# An antibody Fv against a MerR family regulator

The target is a MerR family transcriptional regulator from the Terrabacteria group, possibly a single domain of it.

Target sequence: MGLFNKGEDVPRYVISVAARLVGTTPHKLRAYERAGLISPARTEGNIRLYSDRDIQRLRRINALTQRGVNLAGVKLILEMEEKRGGR

Starting Fv, numbered sequentially along each chain: VH: EVQLQQSGPELVKPGASVKVSCKASGYISDHAFIYWVKQNHGESLEWIAYIIVFNGRTFYNQKFQGKATVTLDKSSSTAFMHLNSLTSEDSAVYYCAREEGSDQFWGQGTLVTVSA VL: QAVVTQESALTTSPGETVTLTCRSSTGADITGHGPNWVQEKPDHLFSGLIGVTNSRAPGVPARFSGSLTGDKAVLTITGAQTEDEAIYFCALDYSIHLVFGGGTKLTVL

Computed backbone of the complex, before any changes:
């Protein structure tokens, strides 16, 4: 939470809403987090809050898994994509 | 900027095989996917198969299982699709496509005509 | 086996906003299955427009945007231009099974 947060980085969505926006289950979102693919913000009560940027990344993660890429492979692909575009 | 150049048109008899090539103008990134698509006479598109570049795994549309075999030669930056036991129903334009993140690049298409 | 349905043809004029739709024939929720949007210009010139619902490909004009409402994916062209005359395909991903829609022929007069 810096003075420089962009609107797309603002934590907004609890896990059930994030899962609906991505088209997956809360179970899969937790698995992605355990695999180190996503790191949502947490409230003081330890409730996950996802930003709009998190939703875009989760959509990409979910799309890659649907194409038969395991989570280790997803991590590698995302790292390569980030080097290319910085987005 | 990546371009995909496909091999030229094929005119073949029923029962023959063809091998279509798809050469990238530069390196194929490991995070890329290579797709093969059939465009039917009614201009509808059917997905045939894709290759996950970084590990070489391939996935096929069940409709083309046993009909098509796709491979990638990373050293030449060239993908291949082999179609066997051709019939007139295989006459179509075949495309390769390369997906990298949100980018998608398509080859110019290869016309395959199966005629007695 | 879902069929992916699109309008067969639409006509618009330069400067108008036009929407193209993409849905499963069963009316099922398609969230998480794409869409990806591909443009075919004359002489079989294919290019990707939108990936993963609304992710615009680099170099694609900002007038192209994607959205999704449960059972319907929408490609919106805000301020259509004559060069946007093309056939537009959507594709849905059903876990290692890709399905193309029939394509929408957009005419810009």
């Amino acid at each position: 939470m810096g003075l420089f947060n962009k609107g797309e980085d603002v934590p907004r969505y609890v896990i059930s809403v994030a899962a609906r926006l991505v088209g997956t289950t809360p179970h899969k979102l937790r698995a992605y987090e355990r695999a180190g693919l996503i790191s949502p913000a947490r409230t003081e009560g330890n409730i996950r809050l996802y930003s709009d940027r998190d939703i875009q990344r989760l959509r990409r993660i979910n799309a890659l898994t649907q194409r038969g890429v395991n989570l280790a492979g997803v991590k590698l692909i995302l790292e390569m994509e980030e080097k290319r575009g910085g987005r | 900027e990546v371009q995909l150049q496909q091999s030229g048109p094929e005119l073949v008899k029923p029962g023959a095989s063809v091998k279509v090539s798809c050469k990238a103008s530069g390196y194929i990134s490991d995070h890329a996917f290579i797709y093969w698509v059939k465009q039917n006479h009614g201009e509808s598109l059917e997905w045939i198969a894709y290759i996950i570049v970084f590990n070489g795994r391939t996935f096929y549309n069940q409709k083309f299982q046993g009909k098509a075999t796709v491979t990638l030669d990373k050293s030449s930056s060239t993908a291949f699709m082999h179609l066997n036991s051709l019939t007139s129903e295989d006459s179509a334009v075949y495309y390769c496509a390369r997906e990298e993140g949100s980018d998608q690049f398509w080859g110019q298409g290869t016309l395959v005509t199966v005629s007695a | 086996q879902a069929v992916v349905t699109q309008e067969s043809a639409l006509t618009t004029s330069p400067g108008e906003t036009v929407t193209l739709t993409c849905r499963s024939s069963t009316g099922a929720d398609i969230t998480g299955h794409g869409p990806n949007w591909v443009q075919e210009k004359p002489d079989h010139l294919f290019s990707g427009l939108i990936g993963v619902t609304n992710s615009r490909a680099p170099g694609v004009p900002a007038r192209f945007s994607g959205s999704l409402t449960g059972d319907k994916a929408v490609l919106t062209i805000t301020g259509a231009q004559t060069e946007d005359e093309a056939i537009y395909f959507c594709a849905l991903d059903y876990s290692i099974h890709l399905v193309f829609g029939g394509g929408t022929k957009l005419t810009v007069l």

Every structure and every change in binding here is a prediction, not a measurement.

## The loops facing the target's Gln66 to Val69

Q: Does light Ile96→Ser make a better or a worse binder?

A: A better one, by prediction. In CDR-L3, Ile96 rests against target Arg67 and forms a backbone hydrogen bond with target Gln66. Serine keeps that bond and adds bonds to the backbone of target Gln66 and Gly68, which may explain the gain. This mutant becomes the working design.

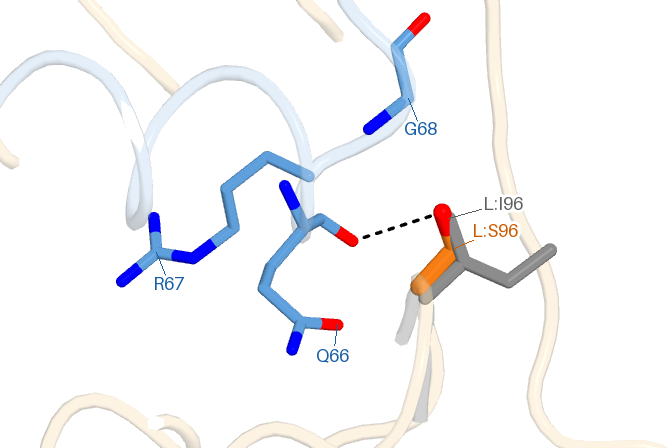
Light Ile96→Ser beside target Gln66, Arg67 and Gly68, with the old side chain gray, the new one orange and target residues blue. Dashes in these pictures mark polar contacts in a single prediction; some don't hold up in repeat predictions, and the text doesn't count them.

Q: What is the expected outcome of heavy Ile52→Pro with heavy Asp103→Gly?

A: Probably greatly diminished binding. Ile52 covers target Val69, while Asp103 has no steady partner. Proline may distort CDR-H2, but the mutant cannot be placed reliably and neither mutation is tested alone. Both are dropped.

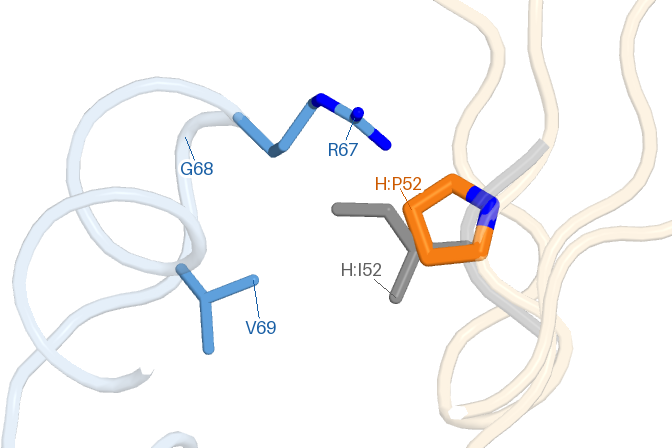
Heavy Ile52→Pro overlaid on the earlier pose, near target Arg67, Gly68 and Val69.

Q: Do heavy Tyr50→Ser, heavy Gly101→Tyr and light Ser96→Arg make the binder stickier?

A: No, it is predicted to be far less sticky, and the mutant is discarded. Tyr50 lies against target Arg67 and bonds to its backbone, Ser96 bonds to the neighbouring backbone, and Gly101 grazes target Arg60 and Glu81. No reliable complex emerges, though a new arginine near target Arg67 could be repelled.

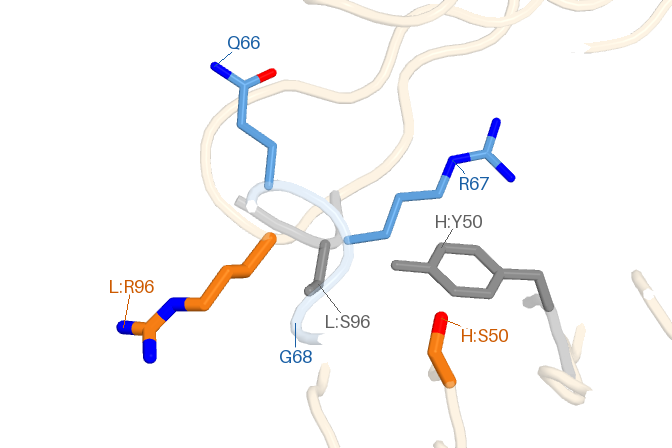
Light Ser96→Arg and heavy Tyr50→Ser near target Gln66, Arg67 and Gly68.

Q: Is the binder better or worse with heavy Tyr50→Trp and light Thr31→Asp?

A: Much worse, as modelled, so neither stays. Tryptophan lacks the hydroxyl Tyr50 offers to the backbone of target Arg67, and aspartate puts a charge where Thr31 meets target Gly23. With the pose uncertain, either could be responsible.

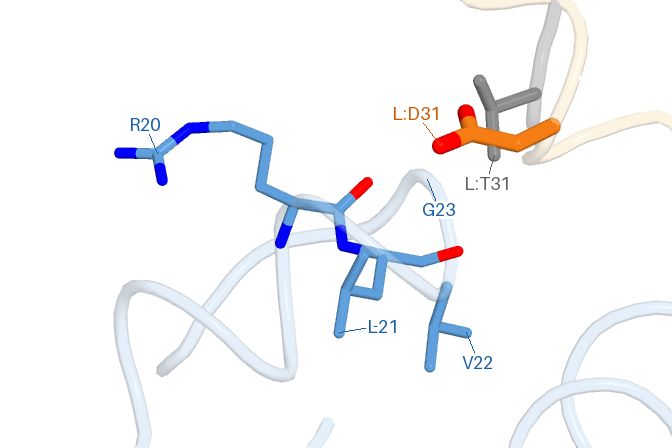
Light Thr31→Asp overlaid on the earlier pose, near target Arg20, Leu21, Val22 and Gly23.

## The light-chain side of the interface

Q: What should light Val52→Pro do to binding?

A: Probably leave it unchanged. Valine in CDR-L2 leans on target Ala63, while proline only brushes that residue and target Arg67. The contact seems to matter little, and valine stays.

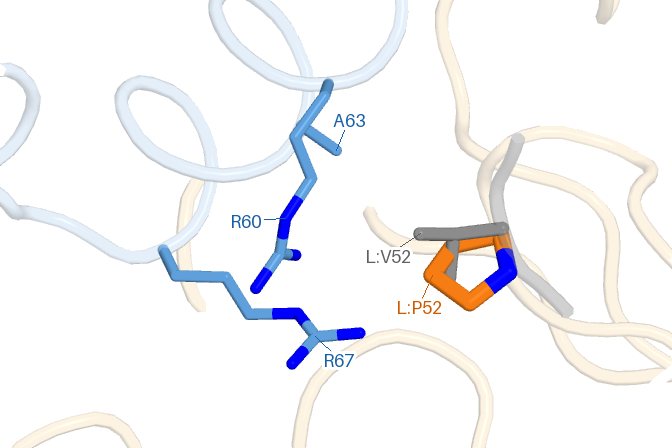
Light Val52→Pro near target Arg60, Ala63 and Arg67.

Q: Is the binder stickier with heavy Tyr35→Trp, light His33→Gln and light Asp93→Trp?

A: Yes, it is predicted to be stickier. Target Arg67 loses a hydrogen bond from Tyr35 and a salt bridge from Asp93, and instead lies against Trp93, whose ring suits arginine's flat, charged end. Trp35 and Gln33 make no steady contact.

The pose shifts: heavy His31, Ile52 and Phe54 gain target Leu76, Gly68 and Ala72 respectively, while some contacts with target Gly23, Met80 and Glu81 vanish. No single mutation can take the credit, and all three enter the working design.

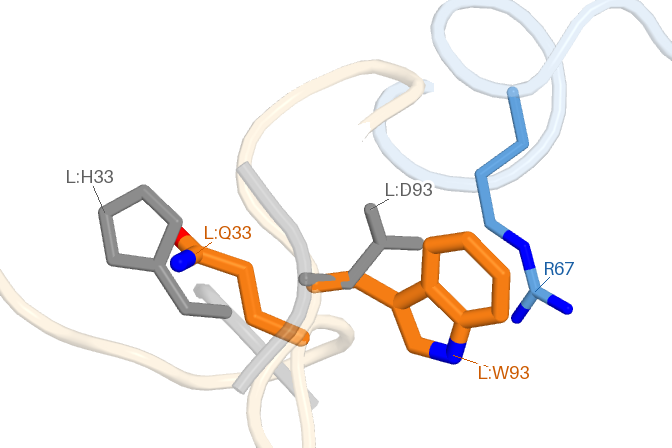
Light Asp93→Trp and His33→Gln near target Arg67, with the old binder overlaid on the new pose.

Q: Does light Thr53→Ser give a better or a worse binder?

A: Neither; predicted binding stays comparable. Serine loses threonine's contact with target Glu81. Light-chain contacts with target Arg59 and heavy Asn55's bond to target Gly68 also disappear, so these look dispensable. Threonine is retained.

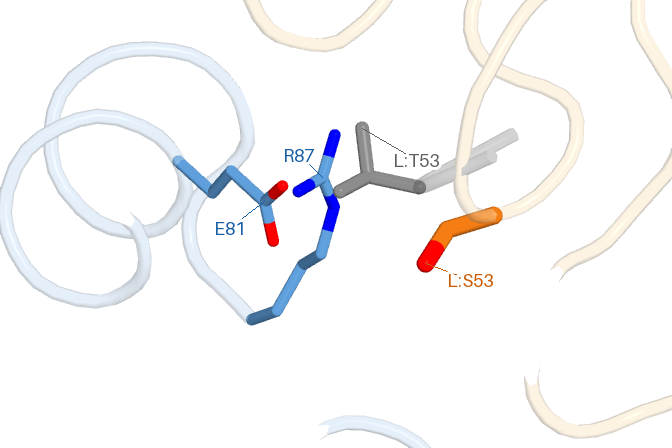
Light Thr53→Ser near target Glu81 and Arg87.

## The target's Arg67 and the nonpolar patch beside it

Q: What is expected from heavy Phe33→His, Ile52→Val and Phe54→Leu together?

A: Probably a large loss of binding, with no dependable pose. Phe33 contacts target Leu64, Arg67, Val69 and Ile77; Ile52 covers target Gly68 and Val69; and Phe54 spans target Asn70, Ala72, Gly73 and Leu76. Smaller replacements may leave this largely nonpolar surface poorly filled. None is kept.

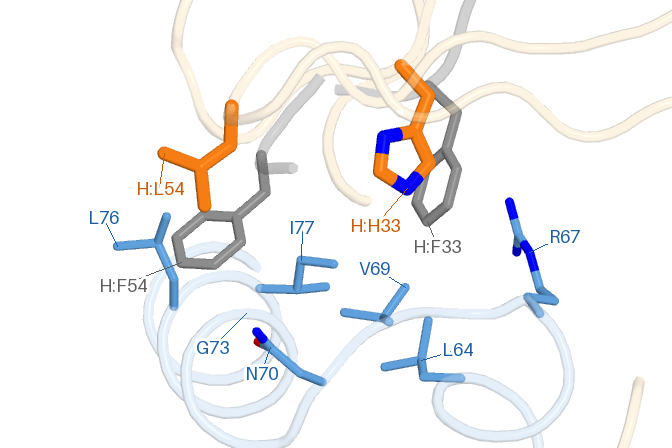
Heavy Phe33→His and Phe54→Leu overlaid on the earlier pose, near target Leu64, Arg67, Val69, Asn70, Gly73, Leu76 and Ile77.

Q: Does heavy Phe33→Ile alone make the binder stickier?

A: No, far less sticky by prediction, and its placement becomes uncertain. Isoleucine is also hydrophobic, so phenylalanine's size and flat shape probably matter among target Leu64, Arg67, Val69 and Ile77. Phe33 stays.

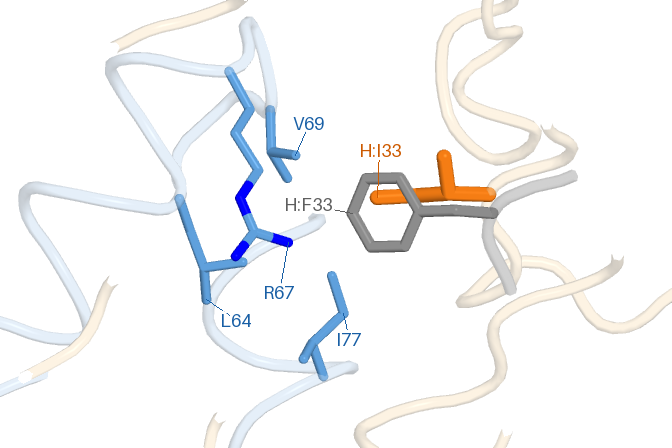
Heavy Phe33→Ile near target Leu64, Arg67, Val69 and Ile77.

Q: Would light Ser96→Tyr make the binder better or worse?

A: Worse, as computed. In the shifted pose, serine only skims target Gln66 and Arg67. Tyrosine lies against both and target Gly68, and restores the backbone bond to Gln66. However, heavy Phe59 loses target Arg67, and other contacts go too. The ring may crowd its neighbours, and the mutation is dropped.

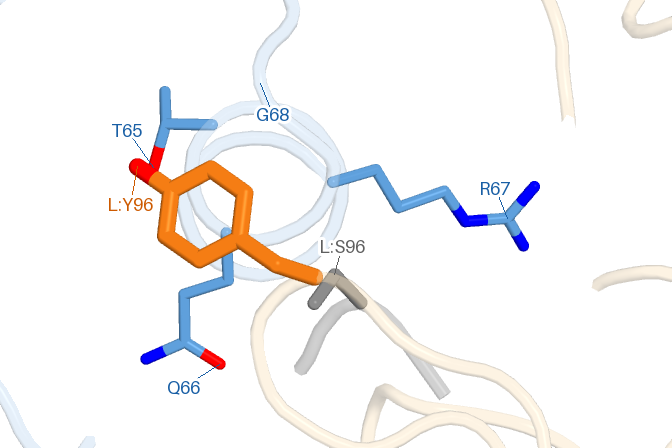
Light Ser96→Tyr beside target Thr65, Gln66, Arg67 and Gly68.

Q: What is the likely outcome of heavy Tyr50→Ser with heavy Phe59→Tyr?

A: Probably diminished binding. Ser50 loses the bond to target Arg67's backbone. Tyr59 gains one to target Gly68's backbone but gives up phenylalanine's contact with Arg67. The pose shifts, trading heavy-chain contacts around target Ala72, Leu76 and Ile77 for others at Val69, Met80 and Glu81. A looser hold on Arg67 may be the cost, and neither mutation is kept.

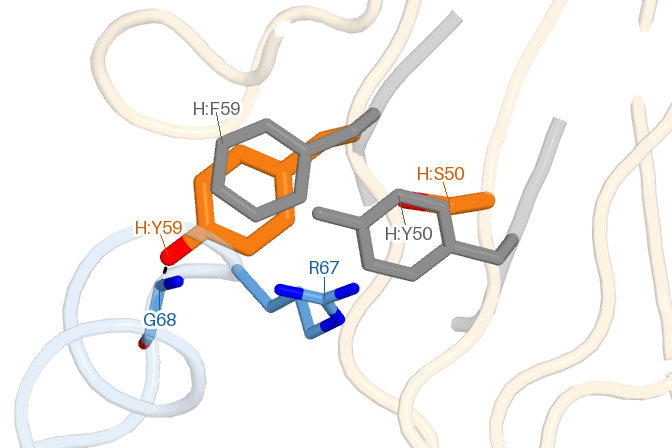
Heavy Phe59→Tyr and Tyr50→Ser near target Arg67 and Gly68.

## CDR-H3 and the surrounding loops

Q: Do heavy Asn55→Ser and heavy Gly101→Leu make the binder stickier?

A: Yes, stickier in the prediction. Gly101 hardly reaches target Met80 and Glu81, whereas leucine nestles against both and target Arg84, to which its backbone also bonds. Ser55 gives up asparagine's bond to target Gly68, and salt bridges from heavy Glu100 to target Arg84 and light Asp29 to target Arg59 are lost. Leucine's added packing plausibly outweighs these losses, though it is not tested alone. This mutant becomes the working design.

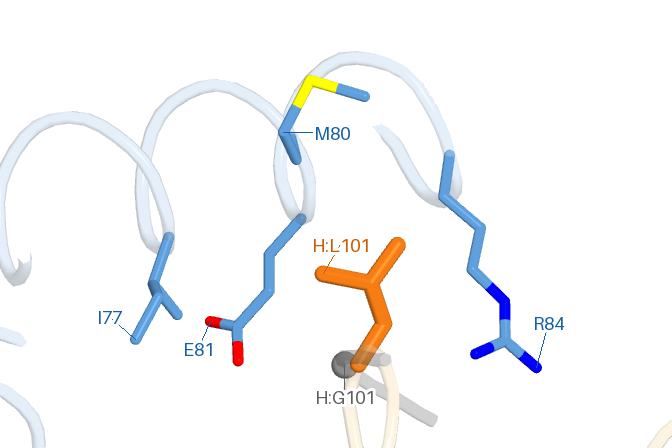
Heavy Gly101→Leu near target Ile77, Met80, Glu81 and Arg84.

Q: Do heavy Tyr50→Arg, heavy Phe59→Tyr and light Gly32→Asn yield a better or a worse binder?

A: A far worse one is predicted, with no trustworthy pose. Tyr50 and Phe59 both engage target Arg67, which another arginine could repel. Gly32 sits close to target Arg59, Arg60 and Ala63, where a side chain may not fit. All three mutations are dropped.

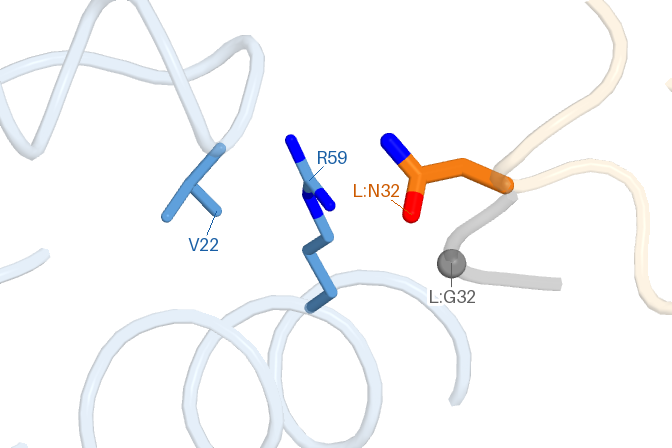
Light Gly32→Asn overlaid on the earlier pose, near target Val22 and Arg59.

Q: What binding outcome is expected for heavy Ser102→Gly?

A: Probably no change. Serine only grazes target Arg60 and Glu81, so glycine has little to lose. The working design keeps serine.

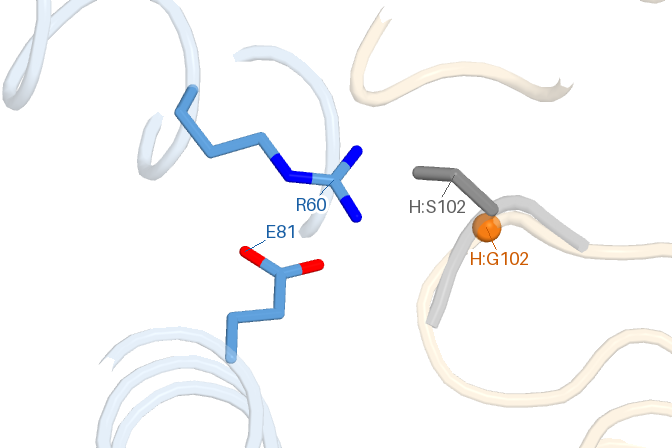
Heavy Ser102→Gly near target Arg60 and Glu81.

Q: Does heavy Ser102→Gly combined with light Ser96→Ile make the binder stickier?

A: No, it is modelled as about equally sticky. Gly102 again makes no steady contact. Ile96 rests against target Arg67 as serine now does, though heavy Phe59 loses that contact. Serine's early advantage may have depended on the earlier pose. Neither mutation is adopted.

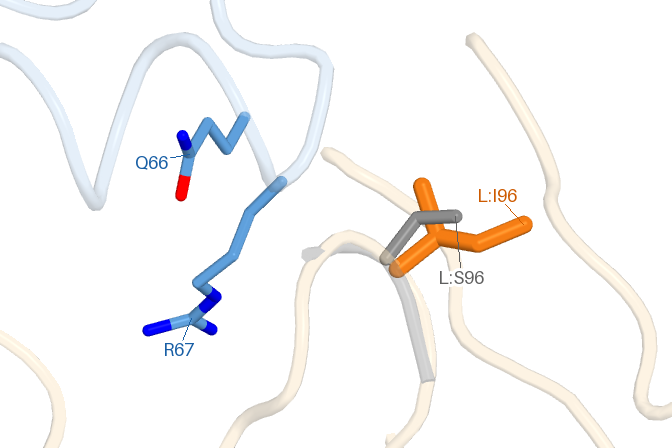
Light Ser96→Ile beside target Gln66 and Arg67.

Q: Is the binder better or worse with heavy Leu101→Trp, light Trp93→Glu and light Ser95→Gln?

A: Far worse, by prediction, and the mutant is set aside. It alters leucine's fit against target Met80, Glu81 and Arg84, removes the ring beside target Arg67, and replaces the serine bonded to target Gln66's backbone. Without a reliable complex, the cause remains open.

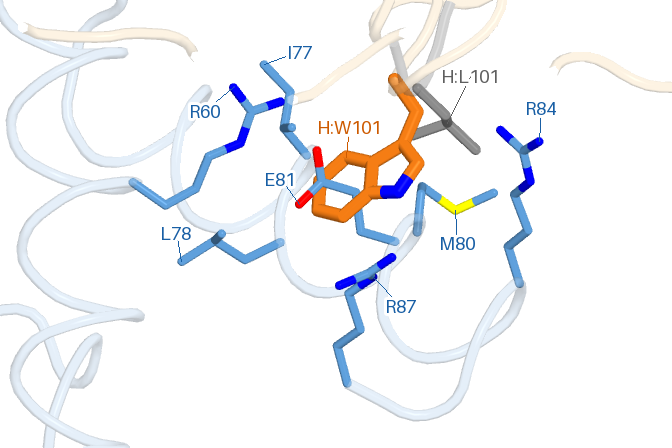
Heavy Leu101→Trp overlaid on the earlier pose, near target Arg60, Ile77, Leu78, Met80, Glu81, Arg84 and Arg87.

Q: What is the expected effect of light Ser55→Gln, Arg56→Ile and Trp93→Tyr?

A: Probably unchanged binding. Light positions 55 and 56 have little or no target contact before or after. Tyr93 still lies against target Arg67 and adds a hydrogen bond, suggesting that either ring serves. The working design stays as it is.

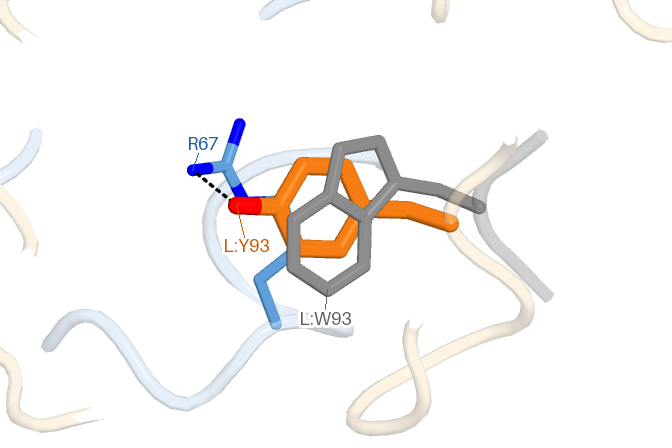
Light Trp93→Tyr beside target Arg67.

## What this target wants from a binder

The best design carries heavy Tyr35→Trp, Asn55→Ser and Gly101→Leu, with light His33→Gln, Asp93→Trp and Ile96→Ser. It is predicted to bind far better than the start, with a confidently modelled interface.

Final sequences: VH: EVQLQQSGPELVKPGASVKVSCKASGYISDHAFIWWVKQNHGESLEWIAYIIVFSGRTFYNQKFQGKATVTLDKSSSTAFMHLNSLTSEDSAVYYCAREELSDQFWGQGTLVTVSA VL: QAVVTQESALTTSPGETVTLTCRSSTGADITGQGPNWVQEKPDHLFSGLIGVTNSRAPGVPARFSGSLTGDKAVLTITGAQTEDEAIYFCALWYSSHLVFGGGTKLTVL

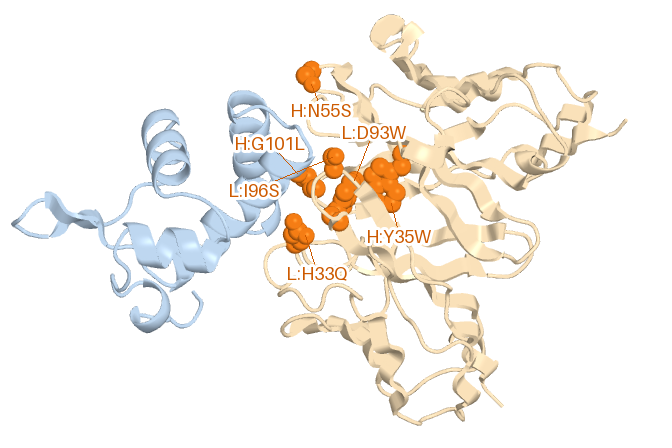
The final complex, with the target pale blue, the binder pale orange and side chains that differ from the start as orange spheres.

The predictions favor surrounding target Arg67 with aromatic rings at heavy 33, heavy 59 and light 93, alongside a salt bridge from heavy Glu99. They also favor hydrogen bonds to the target backbone, from light Ser95 to Gln66, heavy Tyr50 to Arg67 and heavy Arg57 to Gly68.

The target surface from Val69 to Met80 appears to want ample packing, supplied by heavy His31, Phe33, Ile52 and Phe54. Leucine at heavy 101 extends that cover to target Glu81 and Arg84, and heavy Asp103 pairs with Arg84. Light 52, 53, 55 and 56 and heavy 102 tolerate the changes tried.

The predictions argue against isoleucine in place of heavy Phe33, and against tyrosine at light 96, where serine or isoleucine serves. Replacing heavy Tyr50, shrinking heavy Ile52 or Phe54, and adding arginine near target Arg67 also look risky, although each is seen only alongside other mutations.